User: What surface does this minibinder cover on its target, an ABC-type transport auxiliary lipoprotein component domain-containing protein from Gammaproteobacteria?

Target: MVKLTTSLLALCCFMLASCAAQPPTYYFDLTSQTVAGNQHIRDDVSLGVGPITLPQLLDRPGIVSRHSETGVKVASYHVWAGELESTFTRVLADNIATDLQHQTVWASPWDNRFRPEYQIRVFVDRFSGELDGDVQLRLSWTLLGDYGQKAISTHRYNAVVVSDGSYQGYVDALNTLLTEFARQVSKTLTRELPPA

Starting binder: GKEEGEKTLKELREFKKEVKEAVKEAAEEGLPITNMDVNVIFYLLNGNEWTFQFVYRGFPVPEAKLQRALDSFFKMAEDGLKEIIAAEAAS

Backbone model:
């Protein structure tokens, strides 16, 4: 009886050690990491960012990466902390506000009675890439005036950042893409919306 | 026009060669590349912009990986320019 009891305890310990090997879930976010530029627009201009249309493939919690031209991987243990579309919109608005030192940059959606004078509408074709390779932002965007009633100009933006193969490096690459896109939008706004 | 588009395409290809050679030279000297920006912007006659940007921030990577990323980037920029040239020729 003593030998049997000791053997049963050892078996239970091995089973418990196996369960403790489960990987944790890692949560990631995008953040505003730009610095103030030398550019500005008129202080009385209101700006809105959105709507932003992301690829439907990205409409999920798991971080999406590519392993070939036609193959994607949806991570099981590396996930976005919030909804990617709303996070993208908010961070883009925050980056533009910081770049231009401008107090009023709204992220969509906004109230019909408080529509921004100028709006930055974005259609994203790609916001993904290889974990150990090229991470891409490919999009078109339209500057609208007259409270969204008049298209002023339509632009294309394509950018590549190289990633180191880790999920942290991949998210940092996506964040860099968003930061650099915001800088290009800010430059275009300075040129197309003359200063006071 | 078509002549200006072909000149711009030639300039883009020469710029690609210069960037790739600079990366190769840094690698031959054992200098890690930790920061790199390459910007190509086409300003269309109607005021629209097509921006192509290569950004590298961070850890050293093997030269071959960086060269492949640059090849992909410049192909994307060249294909964009060809699309612009074709669209302006059709109008």
């Amino acid at each position: 009886m003593v030998k049997l009891t000791t053997s049963l305890l050892a078996l239970c310990c091995f089973m418990l050690a196996s369960c403790a090997a489960q990987p944790p879930t890692y949560y990631f976010d995008l953040t505003s990491q730009t610095v103030a530029g030398n550019q500005h627009i008129r202080d009385d201009v209101s700006l809105g960012v959105g709507p932003i249309t992301l690829p439907q493939l990205l409409d999920r919690p798991g971080i999406v990466s590519r392993h070939s031209e036609t193959g994607v991987k949806v991570a099981s243990y590396h996930v976005w902390a919030g909804e990617l579309e709303s996070t993208f919109t908010r961070v883009l608005a925050d980056n533009i506000a910081t770049d231009l030192q401008h107090q009023t940059v709204w992220a969509s959606p906004w109230d019909n009675r408080f529509r921004p004078e100028y709006q930055i509408r974005v259609f994203v074709d790609r916001f993904s890439g290889e974990l150990d390779g090229d991470v891409q932002l490919r999009l078109s965007w339209t500057l609208l005036g007259d409270y969204g009633q008049k298209a002023i100009s339509t632009h294309r933006y394509n950018a590549v950042v190289v990633s180191d193969g880790s999920y942290q490096g991949y998210v940092d690459a996506l964040n860099t893409l968003l930061t650099e896109f915001a800088r290009q939008v800010s430059k275009t706004l300075t040129r197309e919306l003359p200063p006071a | 026009g078509k002549e200006e588009g072909e000149k711009t395409l030639k300039e883009l290809r020469e710029f690609k060669k210069e960037v790739k050679e600079a990366v190769k030279e840094a690698a031959e000297e054992g200098l890690p590349i930790t920061n790199m920006d390459v910007n190509v912007i086409f300003y269309l006659l109607n005021g629209n912009e097509w921006t192509f940007q290569f950004v590298y921030r961070g850890f050293p990577v093997p030269e071959a990986k960086l060269q492949r990323a640059l090849d992909s980037f410049f192909k994307m920029a060249e294909d964009g320019l060809k699309e612009i040239i074709a669209a302006e020729a059709a109008s």

Model: It covers an exposed strand, roughly Ser153 to Val162, with nearby loops and the face of a helix from Thr176 to Glu192. The binder's second strand pairs with the target strand through backbone hydrogen bonds. The binder has 91 residues, so every higher number here belongs to the target. All structures and changes in binding are computed, not measured.

User: What does the first step, Phe52Tyr, do?

Model: Phe52, on the binder's pairing strand, rests against target Asn158. Predicted affinity rises, and this variant becomes the current lead. Tyrosine keeps the same contact. Its hydroxyl may suit the polar surroundings, though no new bond appears to explain the gain.

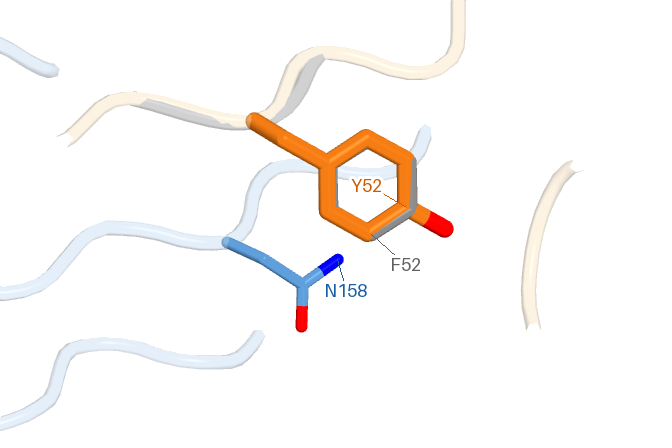
Phe52Tyr beside Asn158, with the old side chain gray, the new one orange and the target blue. Here and below, any dashes link polar atoms that lie close in one sampled model; the description keeps to bonds found in a majority of the models.

User: What about Gln53Pro next door?

Model: Gln53 hydrogen-bonds to target Tyr157 and Glu180, touches Ala159, and pairs its backbone with Asn158 and Val160. Predicted affinity falls sharply. Proline lies against Tyr157 and Ala159, but of those bonds only the one to Val160 survives. Lacking an amide hydrogen, it probably interrupts the strand pairing, and new contacts from binder Ser72 and Met76 do not compensate.

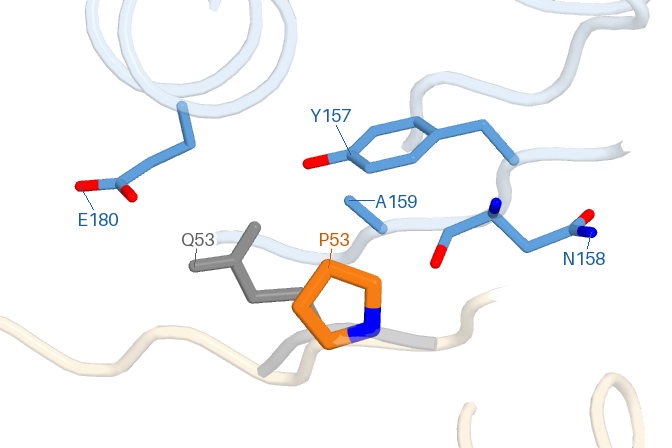
Gln53Pro with target Tyr157, Asn158, Ala159 and Glu180.

User: How does Thr51Leu fare?

Model: Thr51 makes backbone bonds with target Arg156 and Asn158 and sits against Tyr157 and Gln184. The mutation is computed to be strongly unfavorable. The variant cannot be placed reliably on the target, so its contacts are unknown. A small, beta-branched residue favors a strand, and leucine may be too bulky here.

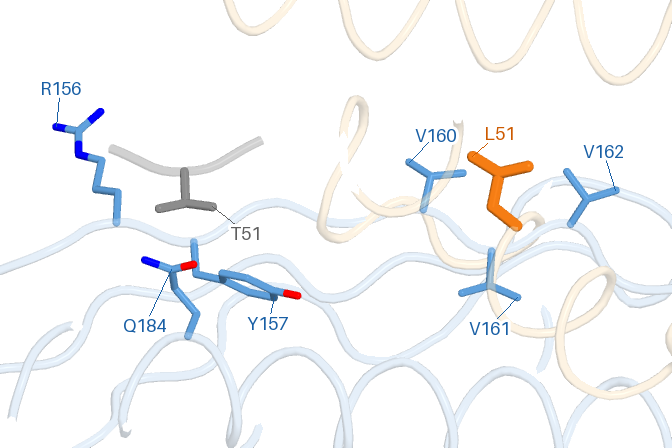
Thr51Leu laid onto the earlier design's pose, near target Arg156, Tyr157 and Gln184.

User: And Ile41Leu?

Model: Ile41, on the binder's first strand, only grazes target Gln184. Predicted affinity is about the same, so isoleucine stays. Leucine makes equally faint contact, which suggests the target hardly senses the different branching.

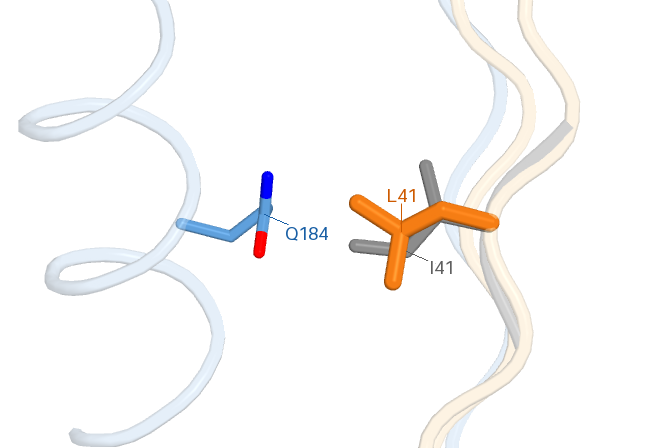
Ile41Leu near target Gln184.

User: What happens with Asn48His?

Model: Asn48, early in the pairing strand, touches target Thr154 and hydrogen-bonds to its backbone. This step is computed to be unfavorable. Histidine retains both interactions, so the contacts do not explain the loss.

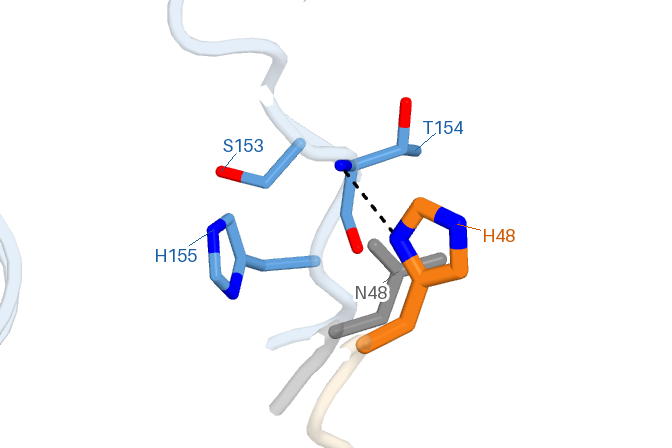
Asn48His beside target Ser153, Thr154 and His155.

User: How about Glu49Trp?

Model: Glu49 forms a salt bridge with target Arg191, hydrogen-bonds to Thr188, and bonds through its backbone to His155 and Arg156, though it lies near the like-charged Glu192. Predicted affinity falls. Tryptophan leans on His155 and Arg191 and stays paired with Arg156, but loses the other polar links. Its bulk apparently cannot replace them.

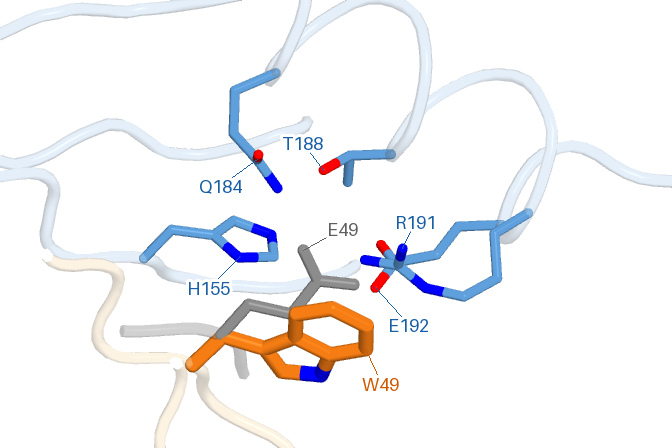
Glu49Trp with target His155, Thr188, Arg191 and Glu192.

User: What does Phe59His do?

Model: Phe59, in a binder loop, covers target Val162, Ser163 and Asp164. The mutation is computed to be neutral and is not kept. Histidine makes no lasting target contact, while binder Val55 and Lys65 gain contacts with Thr176 and Val162, respectively. Either these compensate or the phenyl ring contributes little.

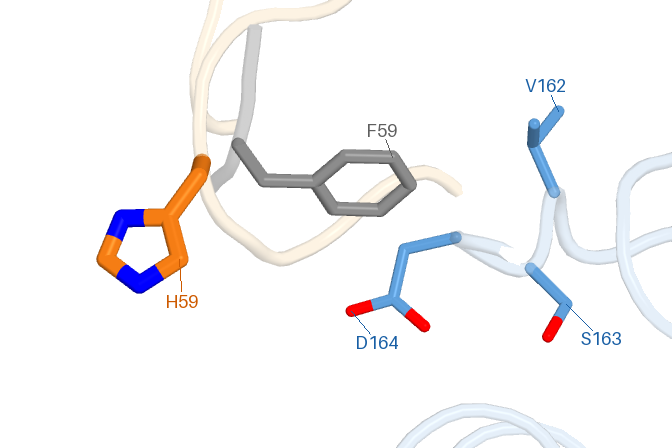
Phe59His near target Val162, Ser163 and Asp164.

User: And Pro32Glu?

Model: Pro32 occupies a loop with no persistent target contact. Predicted affinity holds steady, and proline remains. Glutamate also finds no partner, presumably because it is too far away.

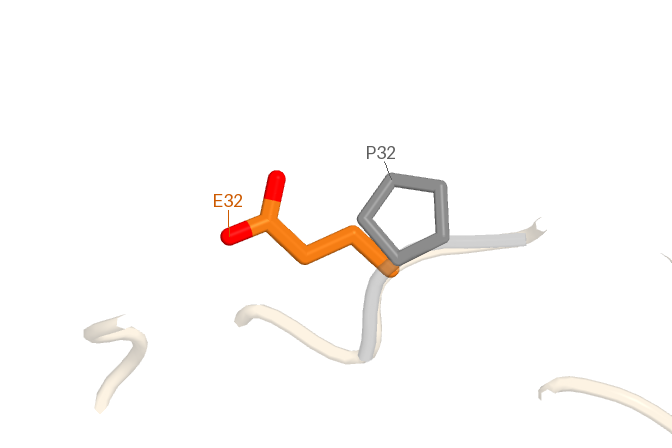
Pro32Glu, with no target residue close enough to draw.

User: What comes of Arg57Lys?

Model: Arg57, late in the pairing strand, just brushes target Glu180. There is little change in predicted affinity, so arginine stays. Lysine forms a salt bridge with Glu180 but approaches the positive Arg183, and binder Asp37 now lies near Glu180. The attraction and repulsions may cancel.

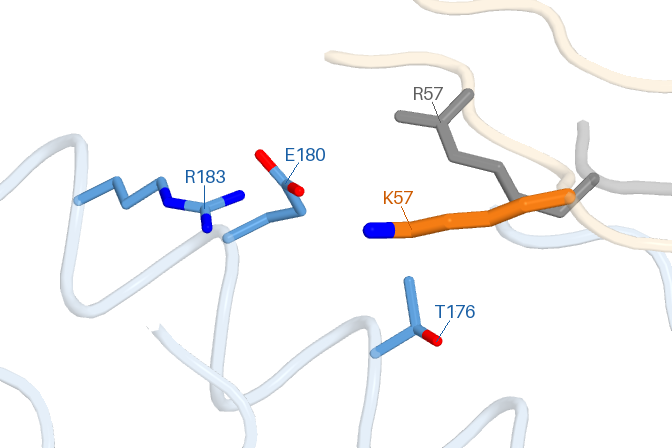
Arg57Lys with target Thr176, Glu180 and Arg183.

User: Back in the loop, what about Phe59Ser?

Model: The current lead still has Phe59 against target Val162, Ser163 and Asp164. Predicted affinity hardly moves, and the lead stands. Serine gives up those contacts with none gained elsewhere, suggesting that they are worth little.

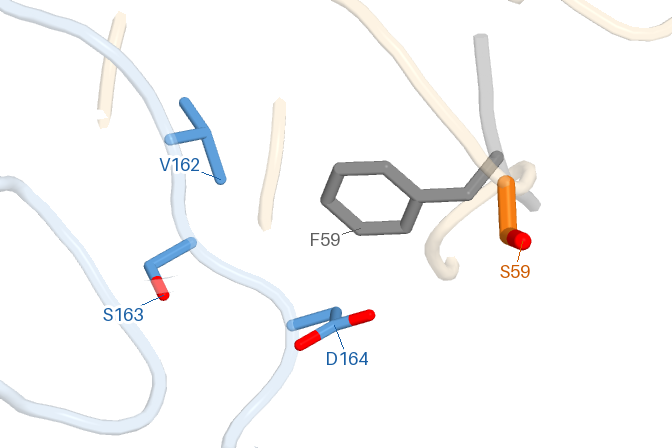
Phe59Ser near target Val162, Ser163 and Asp164.

User: How does Val55Phe turn out?

Model: Val55 pairs its backbone with target Val160 and touches Val161. The mutation is computed to be favorable and joins Tyr52 in the current lead. Phenylalanine keeps those contacts, reaches Glu180 on the helix and adds a backbone bond to Val162. The larger side chain probably fills space between the target's strand and helix while helping the pairing extend.

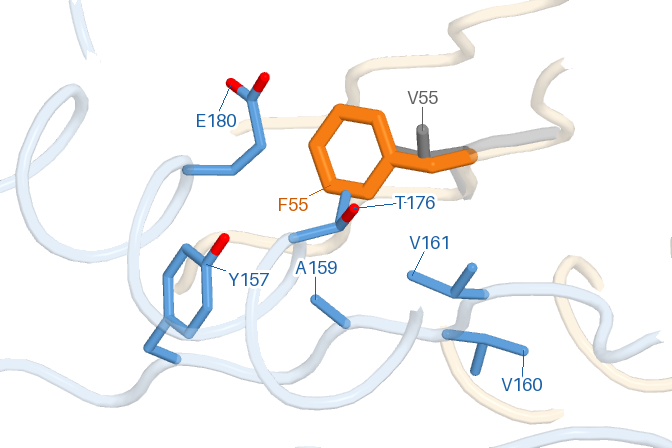
Val55Phe with target Val160, Val161, Thr176 and Glu180.

User: What does Arg57Asn do on that background?

Model: In this lead, Arg57 forms a salt bridge with target Glu180. With asparagine, predicted affinity falls. The shorter, neutral residue loses touch with the target, although binder Glu49 gains a hydrogen bond to Gln184. Since lysine is tolerated in the earlier lead, a long, positive side chain seems to be what counts.

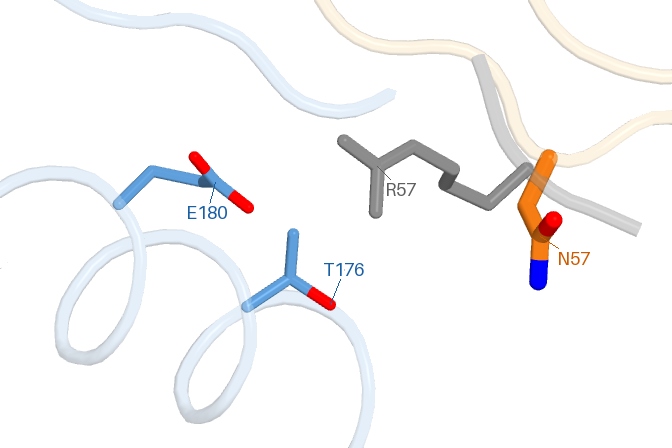
Arg57Asn near target Thr176 and Glu180.

User: And Tyr56Val?

Model: Tyr56, on the pairing strand, lies against target Val162. Predicted affinity rises, so Val56 is carried forward with Tyr52 and Phe55. Valine itself scarcely reaches Val162, but binder Val61 and Lys65 now settle against it. Removing the ring may let them close in, and valine's preference for strands may help.

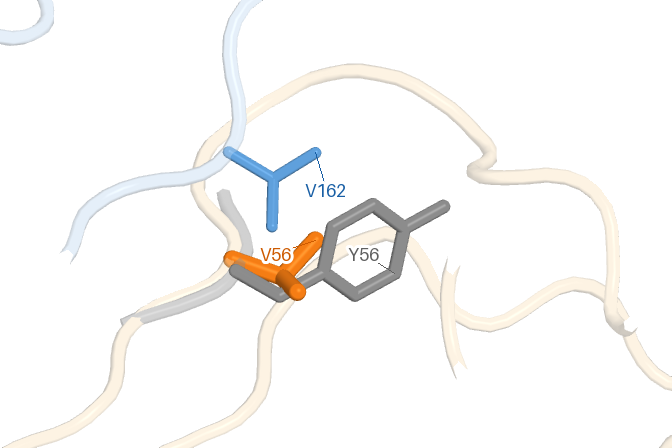
Tyr56Val beside target Val162.

User: What about Phe59Gly?

Model: Phe59 still meets target Val162, Ser163 and Asp164. The step is computed to be about neutral, leaving the lead as it is. Glycine has no stable hold on the target, again implying that the ring is dispensable.

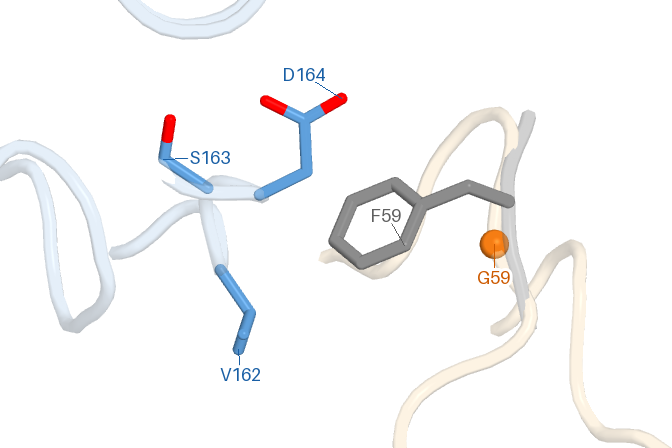
Phe59Gly near target Val162, Ser163 and Asp164.

User: And Phe59Tyr?

Model: Phe59 starts on that same target patch. Predicted affinity is essentially unchanged, and phenylalanine stays. Tyrosine preserves the contacts, and its hydroxyl appears to add nothing useful.

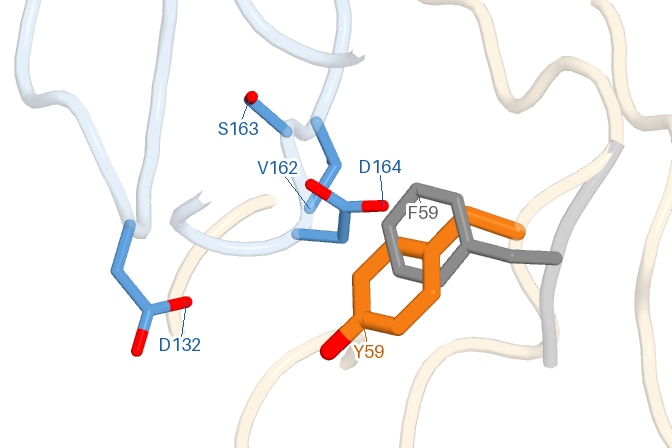
Phe59Tyr with target Asp132, Val162, Ser163 and Asp164.

User: How does Asn48Glu compare with the current lead?

Model: Asn48 sits against target Thr154 and bonds to its backbone. Predicted affinity stays level, so the mutation is not adopted. Glutamate touches Thr154 without the hydrogen bond, and binder Glu49 loses its packing against Thr188. The bond to Thr154 therefore seems inessential, and the penalty for histidine remains unexplained.

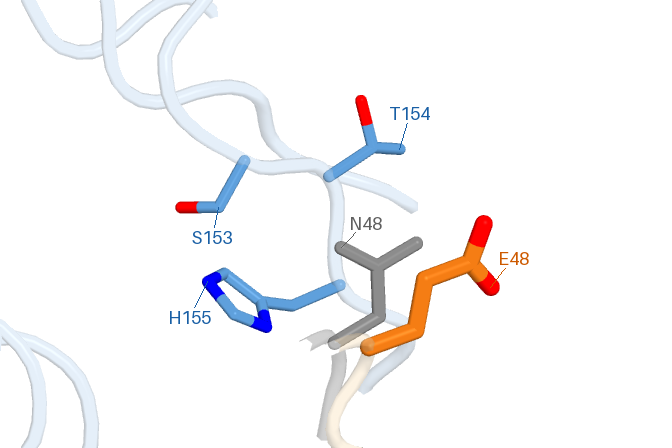
Asn48Glu beside target Ser153, Thr154 and His155.

User: What happens with Ser72Arg?

Model: Ser72, on the binder's second helix, makes glancing contact with target Asp134. The computed effect is neutral, and serine is retained. Arginine does form a salt bridge with Asp134, but the cost of shedding water and restraining a flexible side chain may offset it.

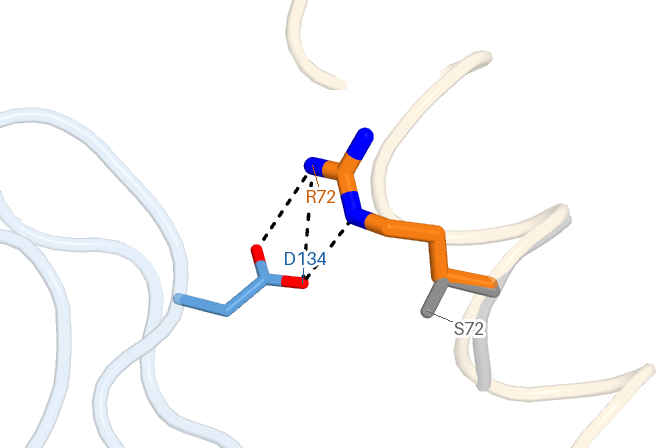
Ser72Arg near target Asp134.

User: And Gln53Asn?

Model: Gln53 touches and hydrogen-bonds to target Tyr157 while pairing with Asn158 and Val160. No clear shift in predicted affinity follows, so glutamine stays. Asparagine keeps all these interactions and also touches Ala159. Unlike proline, it leaves the backbone pairing intact, which likely explains the tolerance.

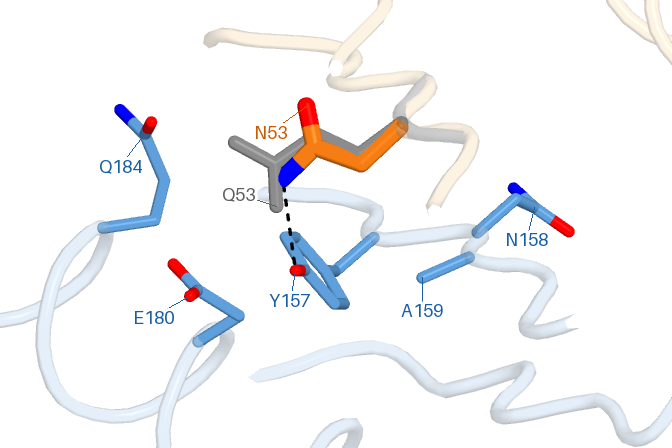
Gln53Asn with target Tyr157, Asn158 and Ala159.

User: Which design is best overall?

Model: The one combining Phe52Tyr, Val55Phe and Tyr56Val. Its predicted affinity is far above that of the start, and its interface is modelled with confidence.

Final binder: GKEEGEKTLKELREFKKEVKEAVKEAAEEGLPITNMDVNVIFYLLNGNEWTYQFFVRGFPVPEAKLQRALDSFFKMAEDGLKEIIAAEAAS

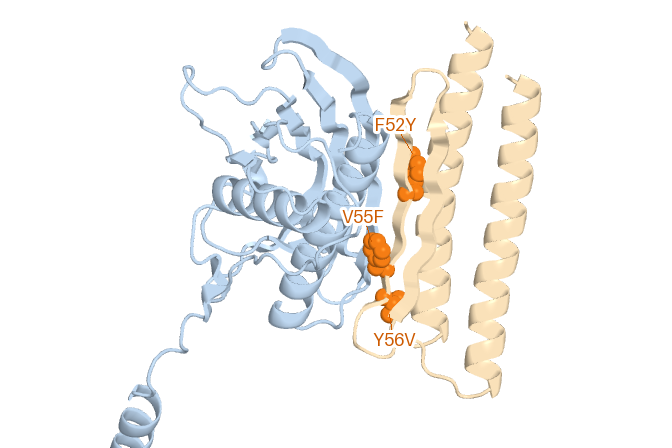
The final complex, with the target pale blue, the binder pale orange and side chains that differ from the start as orange spheres.

User: So what does this target want from a binder?

Model: The predictions favor a strand that pairs with target Arg156 through Val162, using the backbone of binder positions 49, 51, 53 and 55. Toward the target helix, they favor glutamate at 49 for Arg191, compact threonine at 51, either amide side chain at 53 for Tyr157, phenylalanine at 55, and a long, positive residue at 57 for Glu180. On the strand's other face, tyrosine is preferred at 52 and valine at 56. Binder Trp50, Phe54, Lys65, Met76 and Glu83 also make contacts, but their preferences are untested.

The predictions argue most strongly against proline at 53 and leucine at 51, and also against tryptophan at 49, asparagine at 57 and histidine at 48. Position 59 accepts every replacement tried, and neither the swaps at 32 and 41 nor an extra salt bridge from 72 brings a predicted gain.